# Reshaping a minibinder against a SLOG family protein

The target was a SLOG family protein from Eubacteriales. Its site consisted of largely hydrophobic strands beside a helix, bordered by loops carrying charged side chains.

Target sequence: MTFKGISLKIGREVIYKMSISCCFTGHRDIPVEMVPKIKARLCTEVQKQIDEGVRLFSAGGARGFDTLAALTVLECKKRNPKIMLVLCYPCQDQAKGWKEEDIVLYEYIEKHADACIYVSKNYHNGCMHKRNRFMVDQSDVCICYLTTVTGGTKYTVDYCIRKGVPIINLAEG

Starting minibinder, 75 residues: DIEILRRLLRILLKLQDKLSEDDRPRYEFLLFILERFYERFEENDDVDNEEIVDWAFREIRKILEDNGLGDWLRQ

A model of the two together, with the target as the first chain:
């Protein structure tokens, strides 16, 4: 029996393309009481994506969900040295005016990430959406935290749907 | 597989002068990622590398085709 005979039998089974790249989108303001639950779900889902072949994770560097996701990836990197974290910033001054505790986390994540990409040189109207579209355009799957019917996270999730990028919403359940 | 990554890196470097400013973040993203994958390939040759090379090929093909340069991959 030749290799072609095996190919004919495979015609009844779906051959799945491996996912290599995963991005994140979620709300900037996370209720303190929800943080432990979201971190646990991120931990589980990020490891599942690594097991399924993902090696590249992209995060926007914003406060809230982006920060939790980036920290989760950095923790997973300790056990999975082949994965990378890439930060996709909307502009150079994203953290301007943030509280000190948020800046400390921002700098920690940047120091340990594998790359930082600035989607725009300077702030302009729409730079946050441009950055989010850039991340989705480079991704095979998106992990999100969406609890609203409007807003920037909803915009990005709608963009994922239009581009055919699978979404895993950690707010469900 | 490392030879394919070298070729992809050479193509990407040649592409630098052909891209618009709108393509700069895509270019930077791909260059940075490919350089990191290449470094890891040299340090450790494992079974993941074919999938990463396929992903890199697809991403470079997309940017070349968006700029009318798809023929570069057929060389």
């Amino acid at each position: 029996m030749t290799f072609k005979g095996i190919s004919l039998k495979i015609g009844r089974e779906v051959i799945y393309k491996m996912s290599i790249s995963c991005c994140f989108t979620g709300h900037r303001d996370i209720p303190v009481e929800m943080v432990p639950k979201i971190k646990a779900r991120l931990c589980t889902e990020v490891q599942k994506q690594i097991d399924e072949g993902v090696r590249l994770f992209s995060a926007g560097g914003a406060r809230g969900f982006d920060t939790l996701a980036a920290l989760t990836v950095l923790e997973c990197k300790k056990r999975n040295p082949k994965i990378m974290l890439v930060l996709c910033y909307p502009c150079q001054d994203q953290a301007k005016g943030w509280k000190e505790e948020d800046i400390v986390l921002y700098e920690y994540i940047e120091k340990h990430a594998d790359a930082c990409i600035y989607v725009s040189k300077n702030y302009h109207n729409g730079c946050m959406h441009k950055r989010n579209r850039f991340m989705v355009d480079q991704s095979d799957v998106c992990i999100c935290y969406l609890t609203t019917v409007t807003g920037g996270t909803k915009y990005t999730v709608d963009y994922c749907i239009r581009k055919g990028v699978p979404i895993i919403n950690l707010a469900e359940g | 597989d490392i030879e394919i990554l070298r070729r992809l890196l050479r193509i990407l470097l040649k592409l630098q002068d052909k891209l618009s400013e709108d393509d700069r973040p895509r270019y930077e993203f791909l260059l940075f990622i490919l350089e990191r994958f290449y470094e890891r390939f040299e340090e450790n040759d494992d079974v993941d590398n074919e999938e990463i090379v396929d992903w890199a090929f697809r991403e470079i093909r997309k940017i070349l085709e968006d700029n009318g340069l798809g023929d570069w991959l057929r060389q």

All structures and binding outcomes described here were computed, not measured.

Initially, the binder's second helix laid Pro25 against target Val119 and Phe134, Phe29 against a patch including target Val86, and Ile33, Arg36 and Phe37 around target Met84. Its third helix reached target Met18, Ile20 and Arg55. Each design was built on the best design so far, and only improvements were carried forward.

## The loops facing the third helix

Predicted binding strength for the Arg36Phe and Glu51Arg design was higher than for the start. Binder Arg36 had touched only target Met84, whereas phenylalanine also covered Lys82, Ile83 and Asp114. Binder Arg51 kept the contact with target Met18 and added hydrogen bonds to the Ser19 and Gly53 backbones, despite the like charge of target Arg55 nearby. Broader packing and arginine's hydrogen-bond donors may both have helped, and both substitutions were kept.

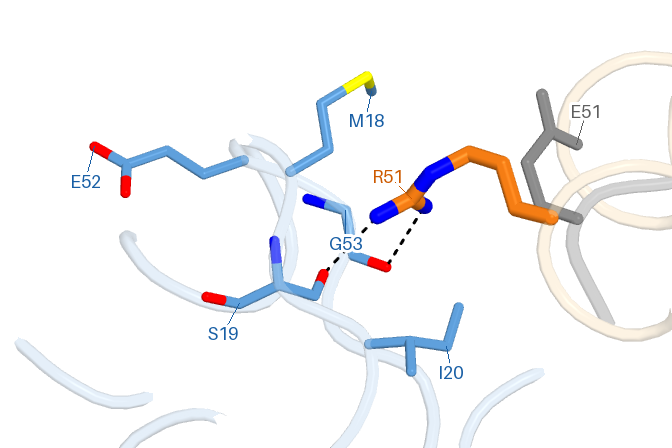
Glu51Arg beside target Met18, Ser19 and Gly53, with the old side chain gray, the new one orange and target residues blue. These views use one predicted model apiece and draw its polar contacts as dashes; the discussion ignores those that don't recur across predictions.

After Asp1Ser, Trp55Arg and Arg58Asn, the binder was predicted to hold the target more tightly than the best design so far. Binder Trp55 had rested on target Ile20 and Leu56. Arginine still touched Ile20, while forming a salt bridge with target Asp140 and a hydrogen bond to the Gln138 backbone. Binder Ser1 and Asn58 made no lasting contact, but their share could not be separated. All three were carried forward.

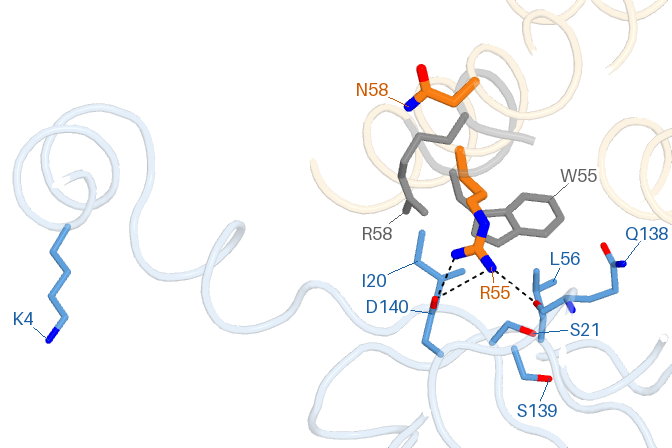
Trp55Arg and Arg58Asn with target Ile20, Leu56, Gln138 and Asp140.

Put simply, Val47Tyr, Asn49Trp and Arg55Asn made the modelled binder stick far less tightly. The shorter Asn55 lost its bonds to target Gln138 and Asp140 and only grazed Ile20. Binder Tyr47 newly reached target Arg55 and Lys82, but Trp49 found no steady partner, and the binder shifted on the site. Added bulk and lost reach may both have mattered.

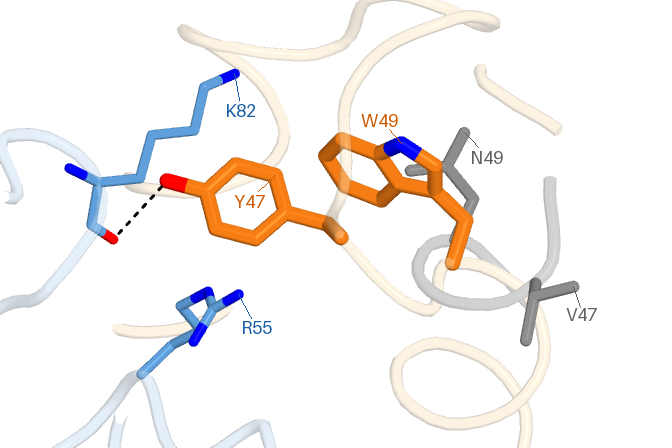
Val47Tyr and Asn49Trp near target Arg55 and Lys82, with the old binder laid onto the new pose.

With Ile33Met and Arg55Met, computed binding strength seemed level with the best design so far. Binder Met33 kept target Leu56 but left Met84. Binder Met55 still lay against target Ile20, without the polar bonds to Gln138 and Asp140, suggesting that those bonds were dispensable in this setting.

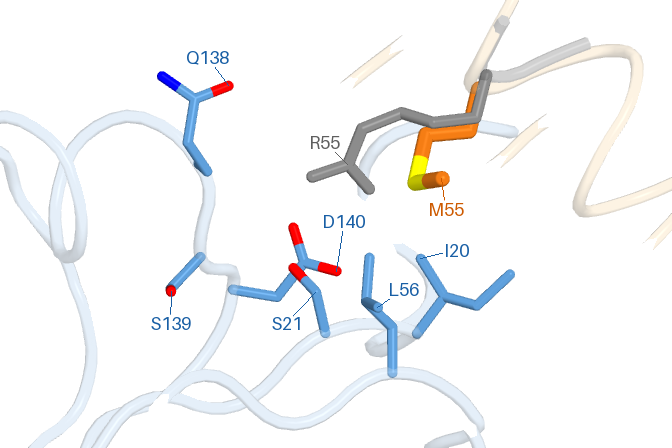
Arg55Met with target Ile20, Gln138 and Asp140.

## The second helix and the strands beneath it

After Glu21Tyr and Glu42Ala, the binder's expected hold was looser. The glutamates had only brushed target Lys121 and Lys82, respectively. Binder Tyr21 gained a hydrogen bond to the target Lys121 backbone, while Ala42 made no steady contact. Removing negative charge near these lysines may have cost more than the new bond supplied.

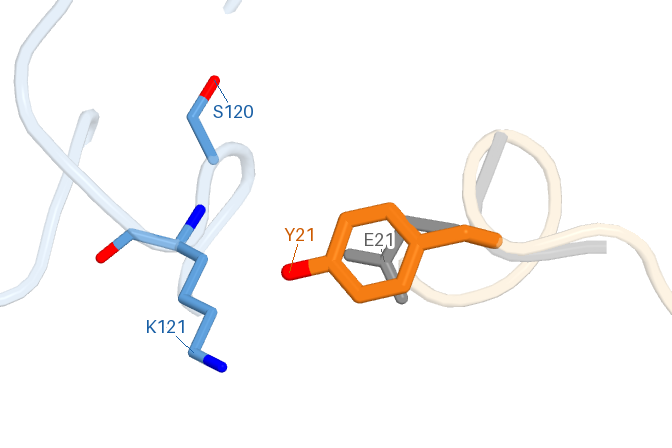
Glu21Tyr beside target Ser120 and Lys121.

Ile33Leu and Phe37Leu left the binder sticking about as before in the prediction. Binder Leu33 kept target Met84 but lost Leu56, and Leu37 gave up the ring's contacts with target Arg55 and Leu56. Binder Phe29 picked up target Leu56 instead, and Phe32 reached target Met84 and Val86, possibly compensating.

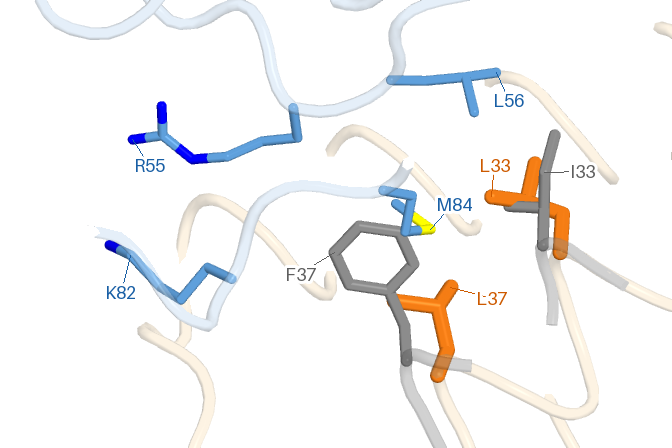
Phe37Leu and Ile33Leu with target Arg55, Leu56 and Met84.

Predicted binding for the Phe37Gln and Arg40Leu design was far weaker than for the best design so far. Binder Gln37 lost target Arg55 and Leu56, and although Leu40 settled against target Lys82, the binder moved. Leucine at 37 had lost the same contacts without an overall penalty, so glutamine's polarity or the removal of binder Arg40 seemed a likelier cause.

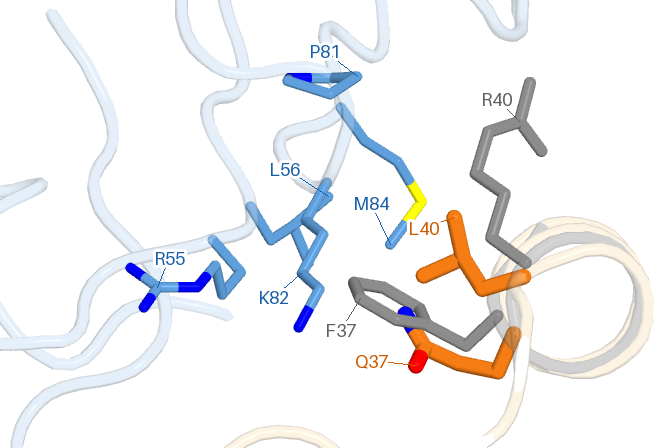
Phe37Gln and Arg40Leu with target Arg55, Leu56 and Lys82.

After Phe36Lys and Val47Pro, the modelled binder held on more loosely. Binder Lys36 retained only target Met84 from the patch the ring had covered, and brought positive charge toward target Lys82. Binder position 47 made no steady contact either way, although proline could have disturbed the third helix.

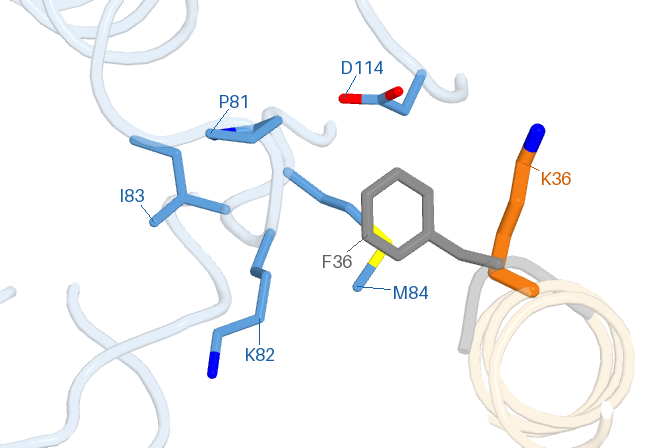
Phe36Lys with target Lys82, Ile83, Met84 and Asp114.

Together, Pro25Met, Phe36Met and Asp48Phe were predicted to make the binder stick far less tightly. Binder Met25 kept proline's partners, but Met36 traded target Lys82 and Ile83 for Val86. Binder Phe48 lay against target Gly53 and Arg55, giving up aspartate's salt bridge to that arginine. The binder also changed position, and no single substitution could be blamed.

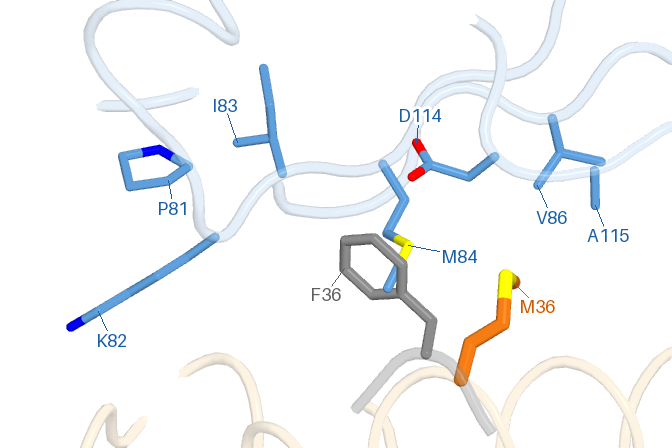
Phe36Met with target Lys82, Ile83, Met84 and Val86.

Computed binding strength for the Phe29Leu and Phe32Tyr design appeared to match the best design so far. Binder Leu29 lost target Ile117 but retained Val86, Phe134 and Gln138, so a branched hydrophobic side chain apparently could stand in for the ring. Binder Tyr32 covered target Ala115 and Ile117 as phenylalanine had.

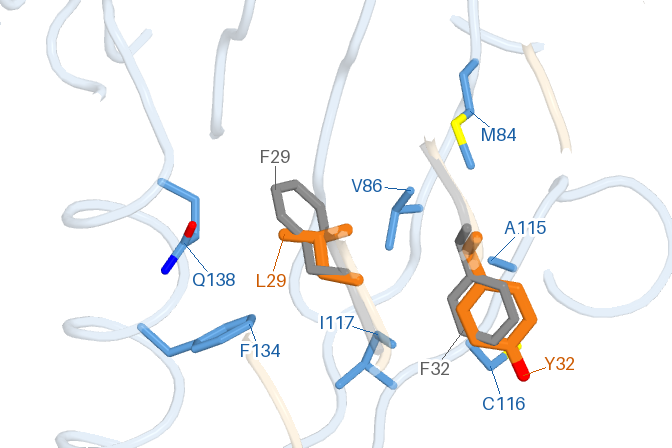
Phe29Leu and Phe32Tyr with target Val86, Ala115, Ile117 and Phe134.

After Pro25Ile and Arg40Gln, the predicted grip was looser. Binder Ile25 met target Val119 and Phe134 as proline had, while Gln40 lost only glancing contacts with target Pro81 and Lys82. These contacts explained little, though binder Arg24 lost its hydrogen bond to the target Tyr118 backbone, perhaps reflecting a change in local shape.

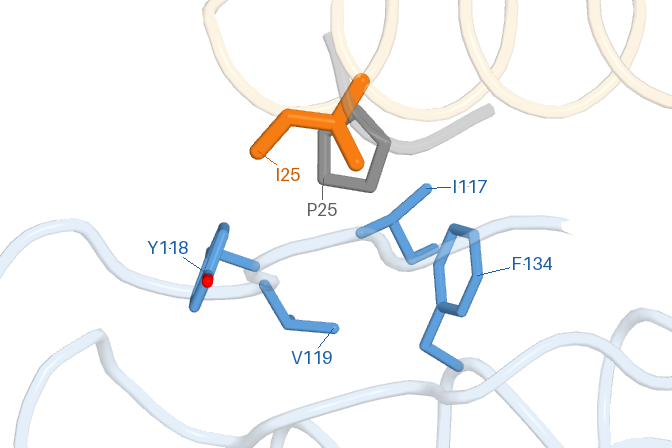
Pro25Ile with target Tyr118, Val119 and Phe134.

## Around target Gly53 and Arg55

In the model, Asp48Tyr and Arg51Ile made the binder stick less tightly. Binder Tyr48 touched target Met18, Ile20 and Arg55 and bonded to the Gly53 backbone, but gave up the salt bridge. Binder Ile51 touched only target Met18, its nonpolar side chain unable to replace arginine's hydrogen bonds. The binder shifted, and the new packing apparently did not repay the lost polar contacts.

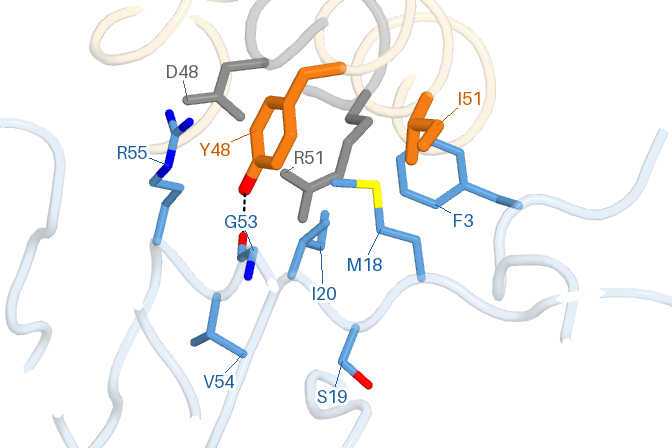
Arg51Ile and Asp48Tyr with target Met18, Ser19, Gly53 and Arg55.

Expected binding strength for the Ile33Val, Phe37Gly and Asp48Glu design fell far below that of the best design so far. Binder Val33 lost target Met84, Gly37 lost target Arg55 and Leu56, and Glu48 touched target Arg55 without forming the salt bridge, despite its unchanged charge. The binder sat differently, plausibly because glycine both removed hydrophobic bulk and loosened the helix.

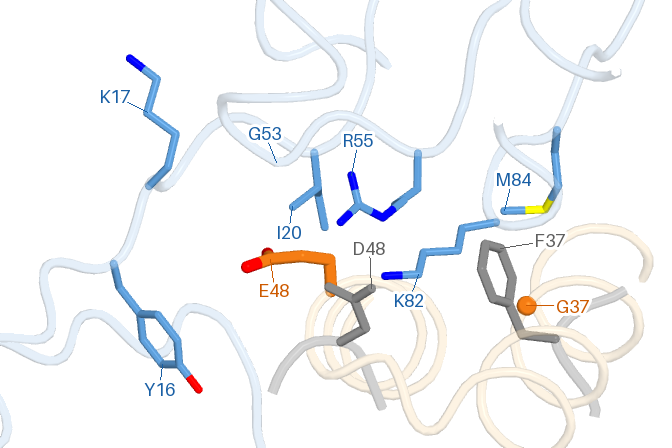
Asp48Glu and Phe37Gly with target Gly53, Arg55 and Met84.

## The hydrophobic patch and the supporting helices

After Ile4Glu and Phe32Ala, the binder was predicted to hold on more tightly than the best design so far. Binder position 4 stayed off the target, and Ala32 only skimmed target Met84 and Ala115, where the ring had covered Ala115 and Ile117. Binder Phe29, however, gained target Leu56 and Cys88. A smaller neighbor may have let it settle further in, though an indirect effect of Glu4 remained possible. Both substitutions were kept.

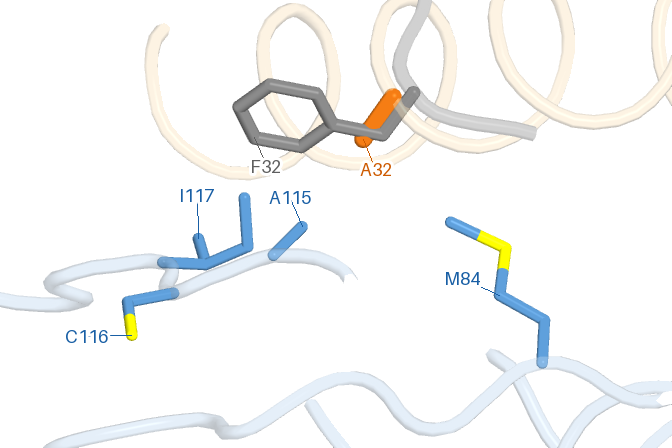
Phe32Ala with target Met84, Ala115 and Ile117.

Put simply, Leu12Phe and Asp46Tyr made this modelled binder stick less tightly. Neither position had a steady target contact before or after, yet binder Arg51 lost its hydrogen bonds to target Ser19 and Gly53. The larger side chains may have altered how the helices sat together.

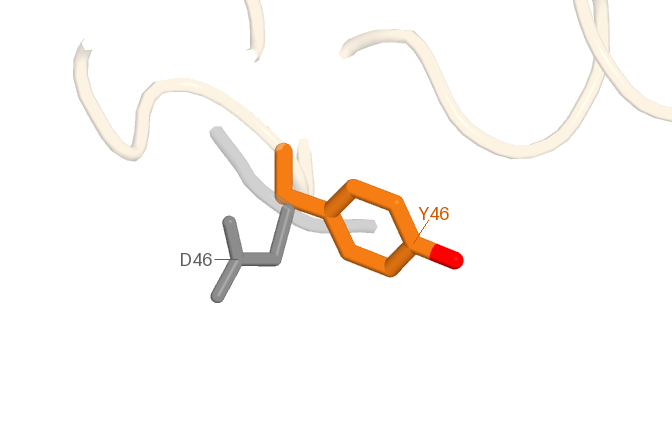
Asp46Tyr, with the old binder laid onto the new pose and no target residue close enough to draw.

Computed binding for the Leu8Tyr and Ile60Ala design was weaker than for the best design so far. These positions also lay off the interface, and the same binder Arg51 hydrogen bonds disappeared. Disturbed packing within the binder was again a possible explanation.

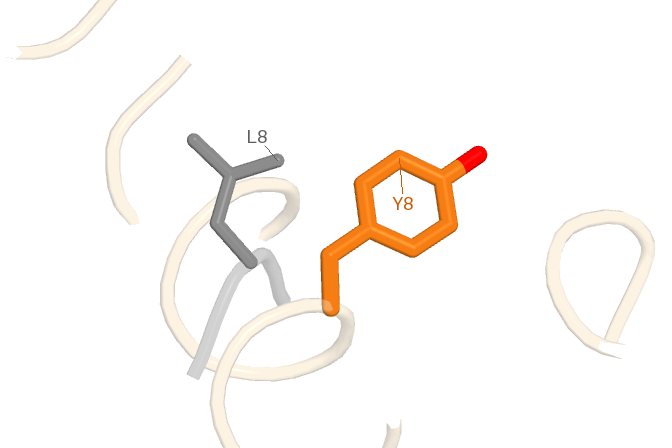
Leu8Tyr, with no target residue near enough to show.

After Pro25Val and Phe29Met, the binder was expected to hold the target more loosely. Binder Val25 retained target Val119 and Phe134. Binder Met29 kept target Val86, Ile117 and Phe134 but lost Leu56, Cys88 and Gln138. Flexible methionine may have fitted less well than phenylalanine or leucine, or losing proline may have been responsible.

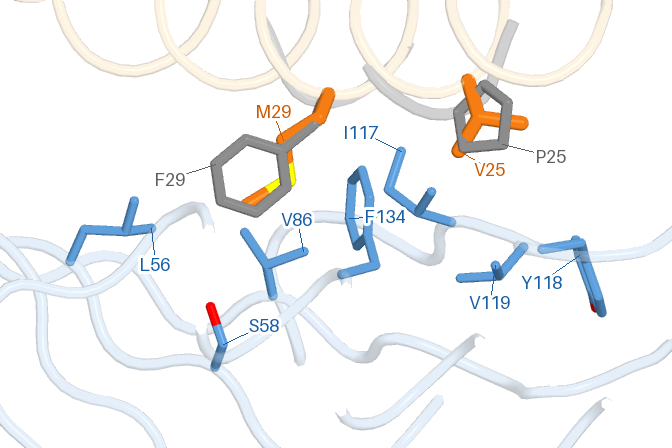
Phe29Met and Pro25Val with target Leu56, Val86, Val119 and Phe134.

## The whole interface

The best design overall combined Asp1Ser, Ile4Glu, Phe32Ala, Arg36Phe, Glu51Arg, Trp55Arg and Arg58Asn. Its predicted binding was far stronger than that of the start, and its interface was modelled with confidence.

Final sequence: SIEELRRLLRILLKLQDKLSEDDRPRYEFLLAILEFFYERFEENDDVDNERIVDRAFNEIRKILEDNGLGDWLRQ

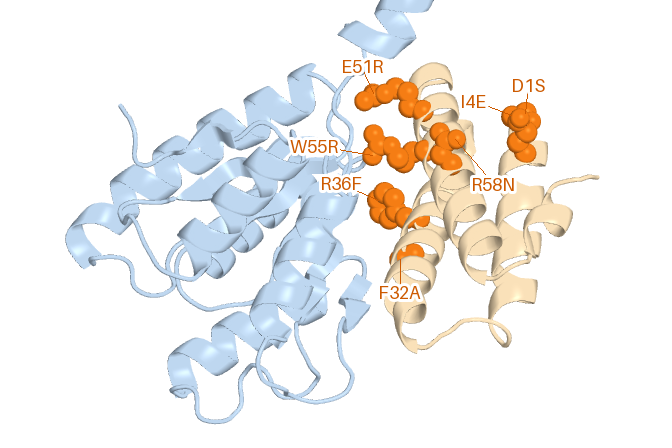
The final complex, with the target pale blue, the binder pale orange and side chains that differ from the start as orange spheres.

The predictions favored a hydrophobic face on the binder's second helix: Pro25 against target Val119 and Phe134, Phe29 over target Leu56, Val86 and Phe134, Ile33 on target Leu56, Phe36 across target Lys82 to Met84, and Phe37 against target Arg55. Leucine appeared tolerable at binder positions 29, 33 and 37, and alanine sufficed at 32.

On the third helix, they favored polar partners for the target's loops: Asp48 for target Arg55, and Arg51 for the target Ser19 and Gly53 backbones. Binder position 55 suited a long side chain, either arginine reaching target Asp140 or methionine resting on target Ile20.

The predictions disfavored designs that replaced binder Pro25, Phe36, Asp48 or Arg51, put glutamine or glycine at 37, removed charges at 21, 40 and 42, or resized hydrophobic residues at 8, 12 and 60. Because substitutions always came in groups, each of these preferences remained an inference.